Swapping side chains in a minibinder against ribosomal protein bS20

The target is small ribosomal subunit protein bS20 from a Clostridiales bacterium.

Target sequence: MVNIKSAAKRARKAAELARRNSSLRSKCRTMVRRFNDLLRQDPSEAEKFFPNVSSALDKAVKKGAIHRNTAARKKSRLARLLHARLEEASGAEREPAQG

Starting binder: MPSFGSGETKEERRQRLQRIIDVLWDEYFAVSSQLNRYERKLKRLKRRGRGDSPEGRRYLRILKRLDKEAAKIDKEISKLEKEVIA

The two are predicted to dock like this:
Amino acid sequence: MVNIKSAAKRARKAAELARRNSSLRSKCRTMVRRFNDLLRQDPSEAEKFFPNVSSALDKAVKKGAIHRNTAARKKSRLARLLHARLEEASGAEREPAQG
Amino acid sequence: MPSFGSGETKEERRQRLQRIIDVLWDEYFAVSSQLNRYERKLKRLKRRGRGDSPEGRRYLRILKRLDKEAAKIDKEISKLEKEVIA
């Protein structure tokens, strides 16, 4: 049999957790969107920003807002996209003989 | 009658694709939340020595299905992200 005070306390804690999770998830979405904008406009700046995106994803995992696999997949995909974009911006790798 | 060049600017296309990405993010978060839920359930069950029980095997099957779904959603998002970057 559930105590009314105990049920109210659990409801309040659940609401606080839901708000935090929503905020952490929204932050992740926003950071990735900003990263994508930087990839389009200036890949070198995207590279500098990548640690910030990675940190937001890692924090969301630590706080339980997203699953660790979600963060790991997203980081891996963004890193590959960054490296591809950096190669495109450099005009592709030159032959090594050109030192 | 493709819509290419039908008045949609490159920026308008990016915004449209971004809205689709946002919807997929919601789906991704939902699957991610369920992964956390069932992973916690399985972890608690294993602490009680019941990881090999029928309930434990059911949680493992659910986790495998959810992980495949998450990977599929991530792949869809990644395809659209490449178009947004281009």

Every structure and outcome here comes from computation, not from an experiment.

The first variant combines R14I, I77M and E81K, and its predicted engagement is comparable to that of the reference, the best design so far. Binder position 14 no longer holds a positive charge beside the target's R40, but position 81 trades its salt bridge to the target's K74 for packing on N36. These changes may offset each other, and the starting design remains the reference.

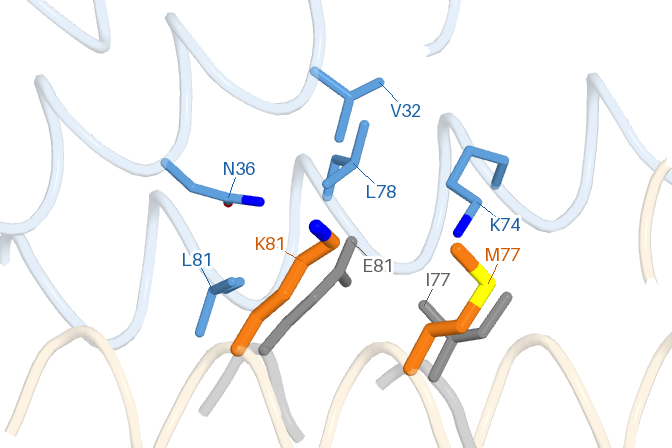
E81K and I77M near the target's N36, K74 and L81, with old side chains gray, new ones orange and target residues blue. The close-ups each come from a single predicted structure, whose polar contacts are dashed; the text goes by what most predictions agree on, which may be fewer bonds.

With E39K, A71V and I85L, the predicted interface is far worse. The binder's E39 had a hydrogen bond to the target's H67 and a salt bridge to R68; lysine keeps neither, plausibly because it brings positive charge to a positive patch. Leucine at 85 also gives up the target's N36 and L39, and valine at 71 only grazes R73.

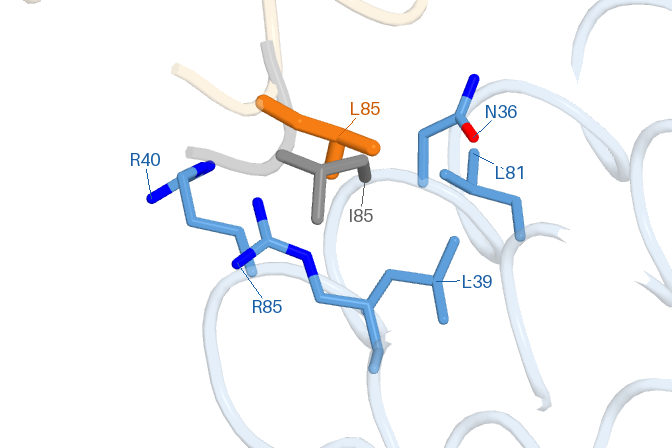
I85L among the target's N36, L39, R40 and L81.

Under D67N, A70E and A71F, modelled engagement likely holds steady. Binder position 67 loses its salt bridge to the target's R73, but the new glutamate at 70 supplies one and hydrogen bonds to the target's T70. The acid has in effect moved along the helix.

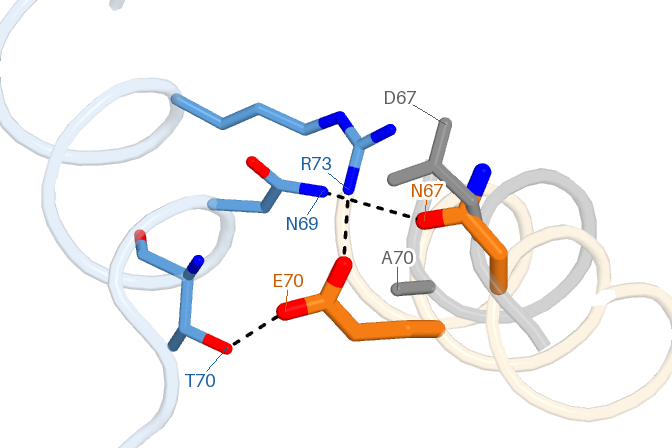
A70E and D67N beside the target's N69, T70 and R73.

N36T, D67L and V84R sharply reduce predicted engagement. The variant finds no reliable placement, so its contacts cannot be read. Previously, the binder's N36 hydrogen bonded to the target's backbone at G64 and I66, and its D67 held the target's N69 and R73, but no single swap can be blamed.

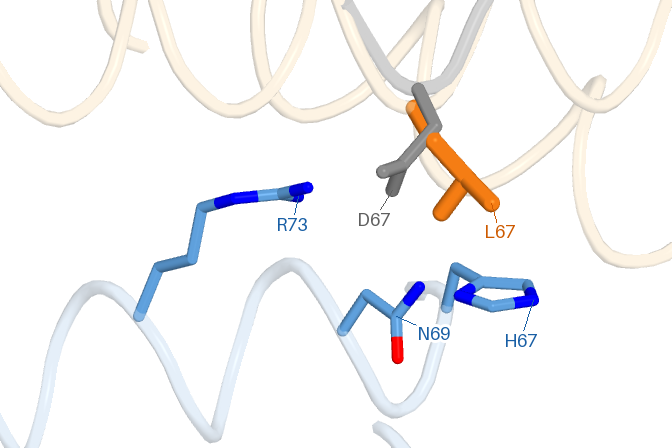
D67L near the target's H67, N69 and R73, with the variant laid onto the earlier pose.

For D74K, K75L and K82Y, the computed interface is far poorer, and its arrangement is again uncertain. The swaps replace the binder aspartate that bridged the target's K74 and R77. Charge repulsion may contribute, but cannot be separated from the other changes.

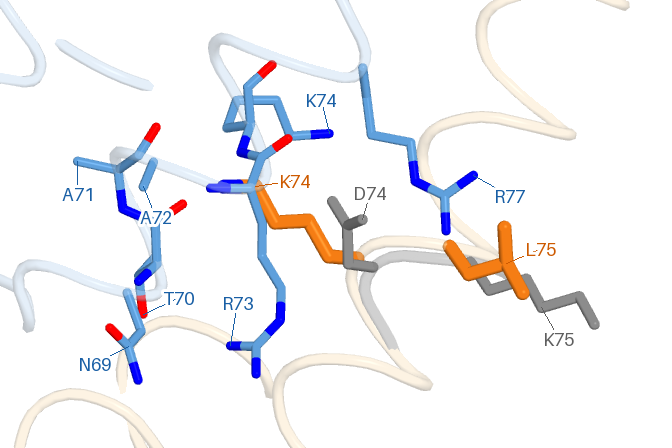
D74K and K75L near the target's R73, K74 and R77, with the variant laid onto the earlier pose.

With F29Y, S32N and L35I, predicted engagement fades steeply. All three binder positions keep their contacts, and tyrosine adds a hydrogen bond to the target's R25 backbone. Elsewhere, the binder's E39 loses the target's R68 and its D67 loses N69. Larger side chains at 29 and 32 may unsettle the fit.

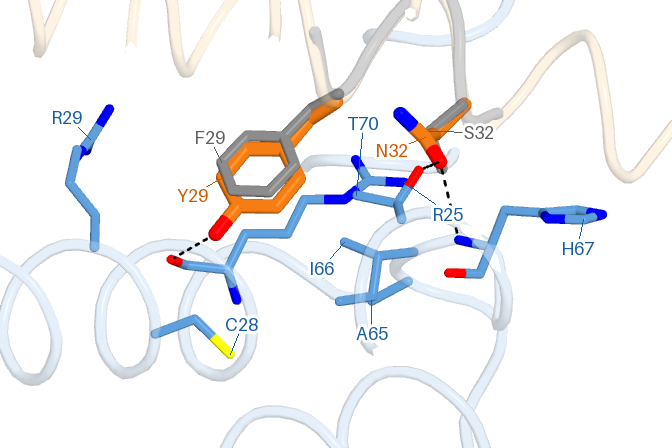
S32N and F29Y near the target's R25, I66, H67 and T70, with the old binder laid onto the new pose.

R14L, Q18L and A71K reduce predicted engagement. The leucines only brush the target's R40 and R33, where the old residues packed, and the lysine puts a like charge beside the target's R73. Either effect could account for the decline.

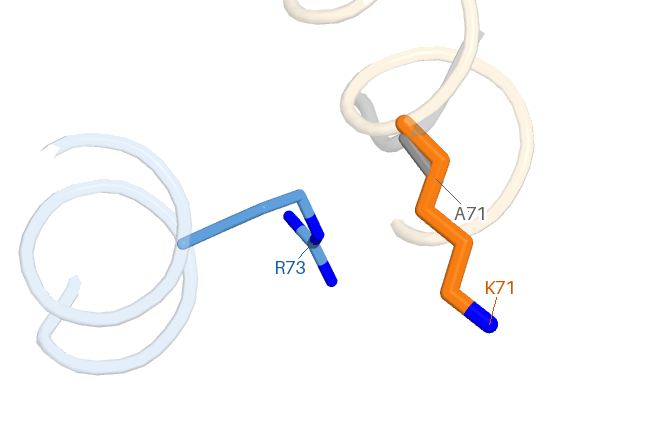
A71K beside the target's R73.

For E39D, I77M and I85V, the predicted interface is better, and this variant becomes the reference. The shorter aspartate keeps its hold on the target's H67 and R68, while valine keeps the target's N36, L39 and L81 and adds R40. Shorter side chains may let the binder's helices settle more snugly, since its Y28 also gains contacts. Methionine at 77 hardly meets the target.

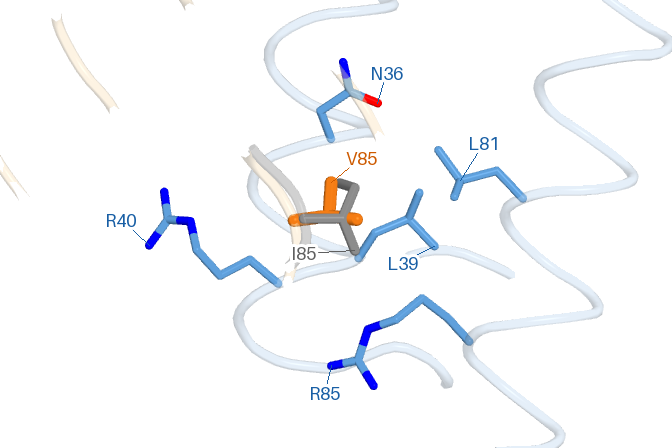
I85V among the target's N36, L39, R40 and L81.

Under D67N, A70Y and E81I, modelled engagement stays about level. The binder loses salt bridges to the target's R68, R73 and K74. Its new tyrosine packs on the target's T70 and R73 and hydrogen bonds to the T70 backbone, which may compensate.

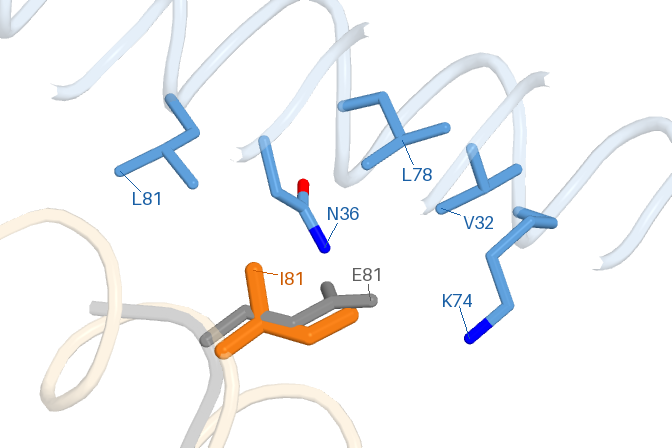
E81I near the target's N36, K74 and L81.

D26N, L35A and D67Y lower predicted engagement. Both replaced aspartates exchange salt bridges, to the target's R29 and R73, for neutral contacts, and the binder's D39 loses the target's R68. Alanine still touches the target's H67, though it offers less surface. Tyrosine's contacts with H67 and N69 apparently cannot cover the combined cost.

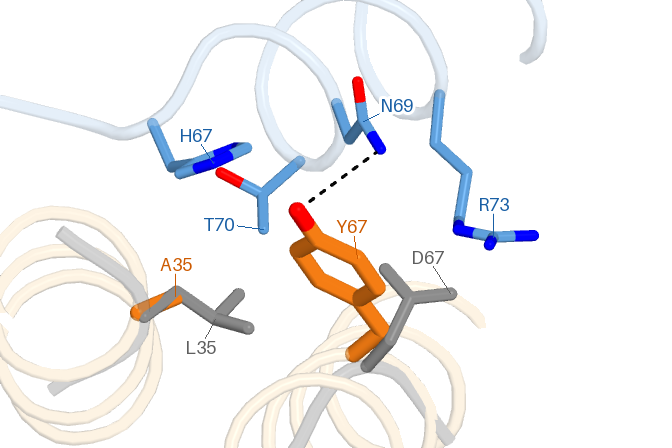
D67Y and L35A beside the target's H67, N69 and R73.

With S32R, D67P and V85L, the computed interface is far worse, with no dependable arrangement. The binder's small S32 had fitted against the target's I66, H67 and T70, where arginine may lack room. Proline can disrupt the binder's second helix, and leucine at 85 appears in a second steep decline.

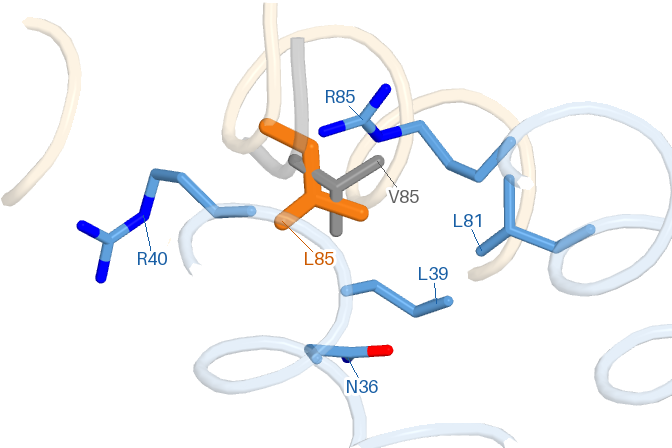
V85L near the target's N36, L39 and L81, with the variant laid onto the earlier pose.

Under Q18M, M77K and E81A, predicted engagement fades. Alanine gives up a hydrogen bond to the target's N36 and a salt bridge to K74, while the new lysine sits near that same K74. Since earlier variants tolerated losing this bridge, the added repulsion may matter more.

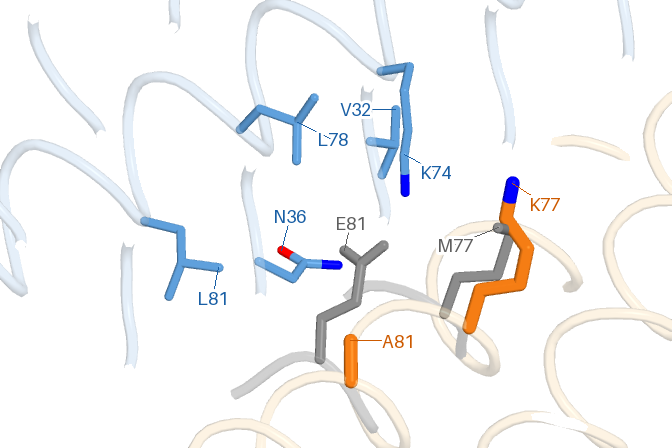
E81A and M77K near the target's N36 and K74.

D22Y, D26L and Y28E leave predicted engagement comparable to the reference. Leucine abandons the salt bridge to the target's R29, but tyrosine at 22 packs on that arginine and glutamate at 28 bridges to the target's K74. The bridge at binder position 26 therefore seems replaceable.

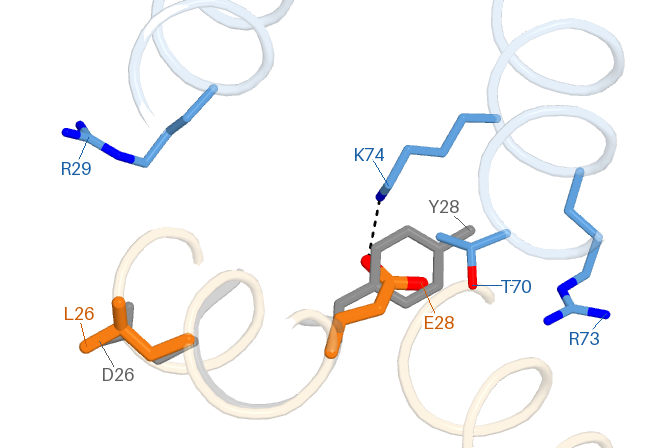
Y28E and D26L near the target's R29, T70 and K74.

For Q18W, D26N and F29Y, the modelled interface is worse. Tryptophan gains packing on the target's R33 and N36, and tyrosine again reaches the R25 backbone. However, the bridge to the target's R29 becomes a hydrogen bond, and the binder's Y28, N36 and V85 lose contacts. New contacts in one place can accompany losses far away.

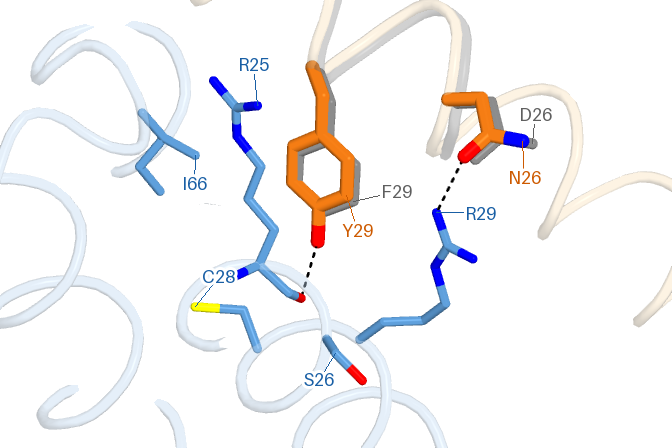
F29Y and D26N beside the target's R25, R29 and I66.

With A71D, D74R and V84F, predicted engagement likely remains steady. Arginine forfeits the bridges to the target's K74 and R77 and packs against R73 and R77 despite their like charge. Aspartate at 71 finds no stable partner. Phenylalanine adds packing on the target's N36 and D37, but the contacts do not fully explain this tolerance. It does show that a positive charge at binder position 74 cannot alone account for the decline with D74K.

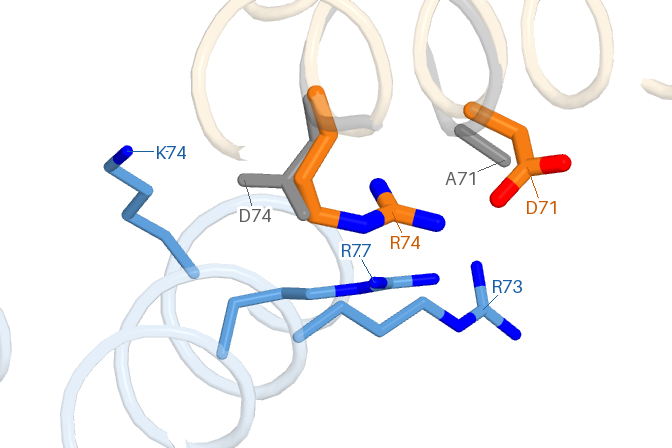
D74R and A71D facing the target's R73, K74 and R77.

Y28L, L35M and N36V improve predicted engagement, and this variant becomes the reference. Valine replaces backbone hydrogen bonds with packing on the target's G64, I66 and H67, while methionine keeps the target's H67 and leucine keeps T70. A nonpolar surface may suit this loop, as it sheds water more cheaply than an amide, though the gain belongs to the swaps together.

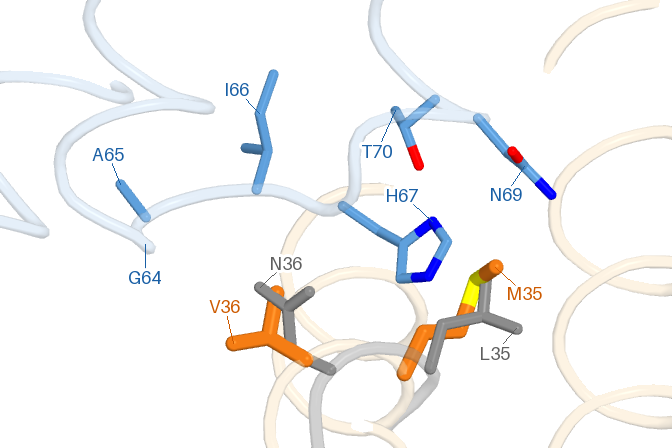
N36V and L35M against the target's G64, I66 and H67.

For Q18N, R40T and S78D, the computed interface is about equal to the reference's. Asparagine adds hydrogen bonds to the target's R33, aspartate bridges to R77, and threonine removes only a glancing contact. The new bonds bring no clear gain, perhaps because water competes for them.

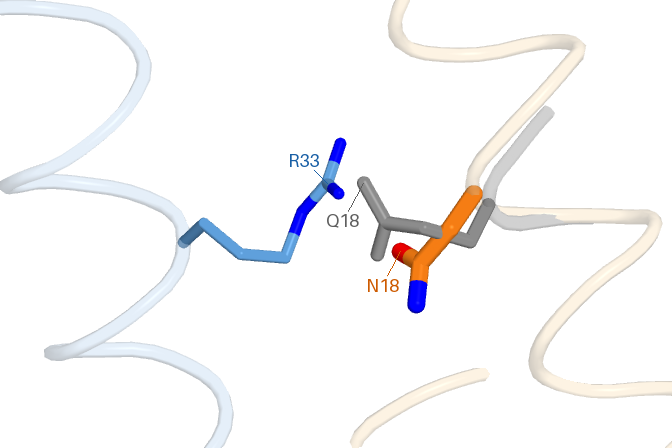
Q18N beside the target's R33.

Under F29I, A71I and D74S, predicted engagement weakens. Isoleucine at 29 keeps the target's R25 but loses I66, while isoleucine at 71 still packs on R73. Serine cannot form the bridges to the target's K74 and R77. Because D74R was tolerated, the missing aromatic ring is a reasonable suspect.

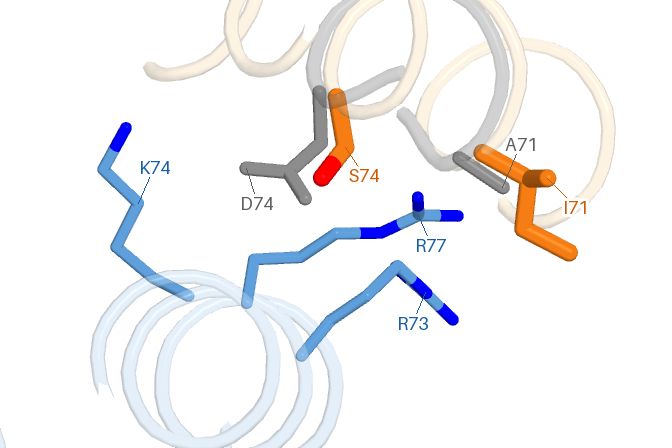
D74S and A71I near the target's R73, K74 and R77.

V36P, K75R and E81D leave predicted engagement much the same. Proline packs only on the target's G64, arginine still lies against R77, and the shorter acid keeps the target's N36 but loses K74. A new bridge from the binder's D26 to the target's R25 may offset these losses.

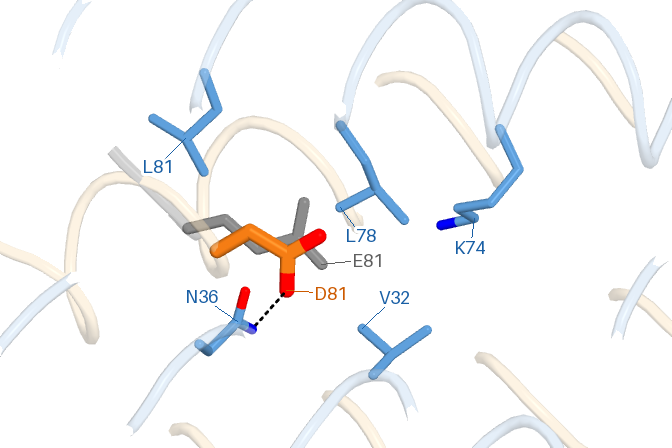
E81D near the target's N36 and K74.

The best design carries E39D, I77M and I85V together with Y28L, L35M and N36V. Its interface is confidently modelled and predicted to be far better than the starting one.

Final binder: MPSFGSGETKEERRQRLQRIIDVLWDELFAVSSQMVRYDRKLKRLKRRGRGDSPEGRRYLRILKRLDKEAAKIDKEMSKLEKEVVA

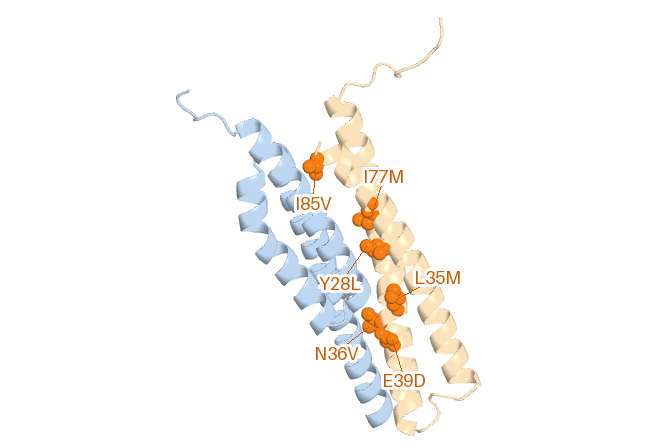
The whole final complex, with the target pale blue, the binder pale orange and the changed side chains as orange spheres.

The predictions favor a close fit around the target's G64 to T70, with the caveat that every swap was tested in company. On the binder's first helix, that means phenylalanine at 29 against the target's R25 and I66, a small serine at 32 bonding to H67 and T70, nonpolar residues at 28, 35 and 36, and a short acid at 39 for H67 and R68. The binder's W25, never varied, packs on the target's R29, V32 and K74. At the end of the second helix, valine at 85 suits the patch around the target's N36 and L39.

Binder acids at 26, 67, 74 and 81 complement the target's arginines and lysines, although each can be lost in some combination without a predicted cost. The predictions argue against enlarging binder position 32, replacing F29, putting leucine at 85, or placing lysine at 39, 71, 74 or 77, where it faces the target's positive charges.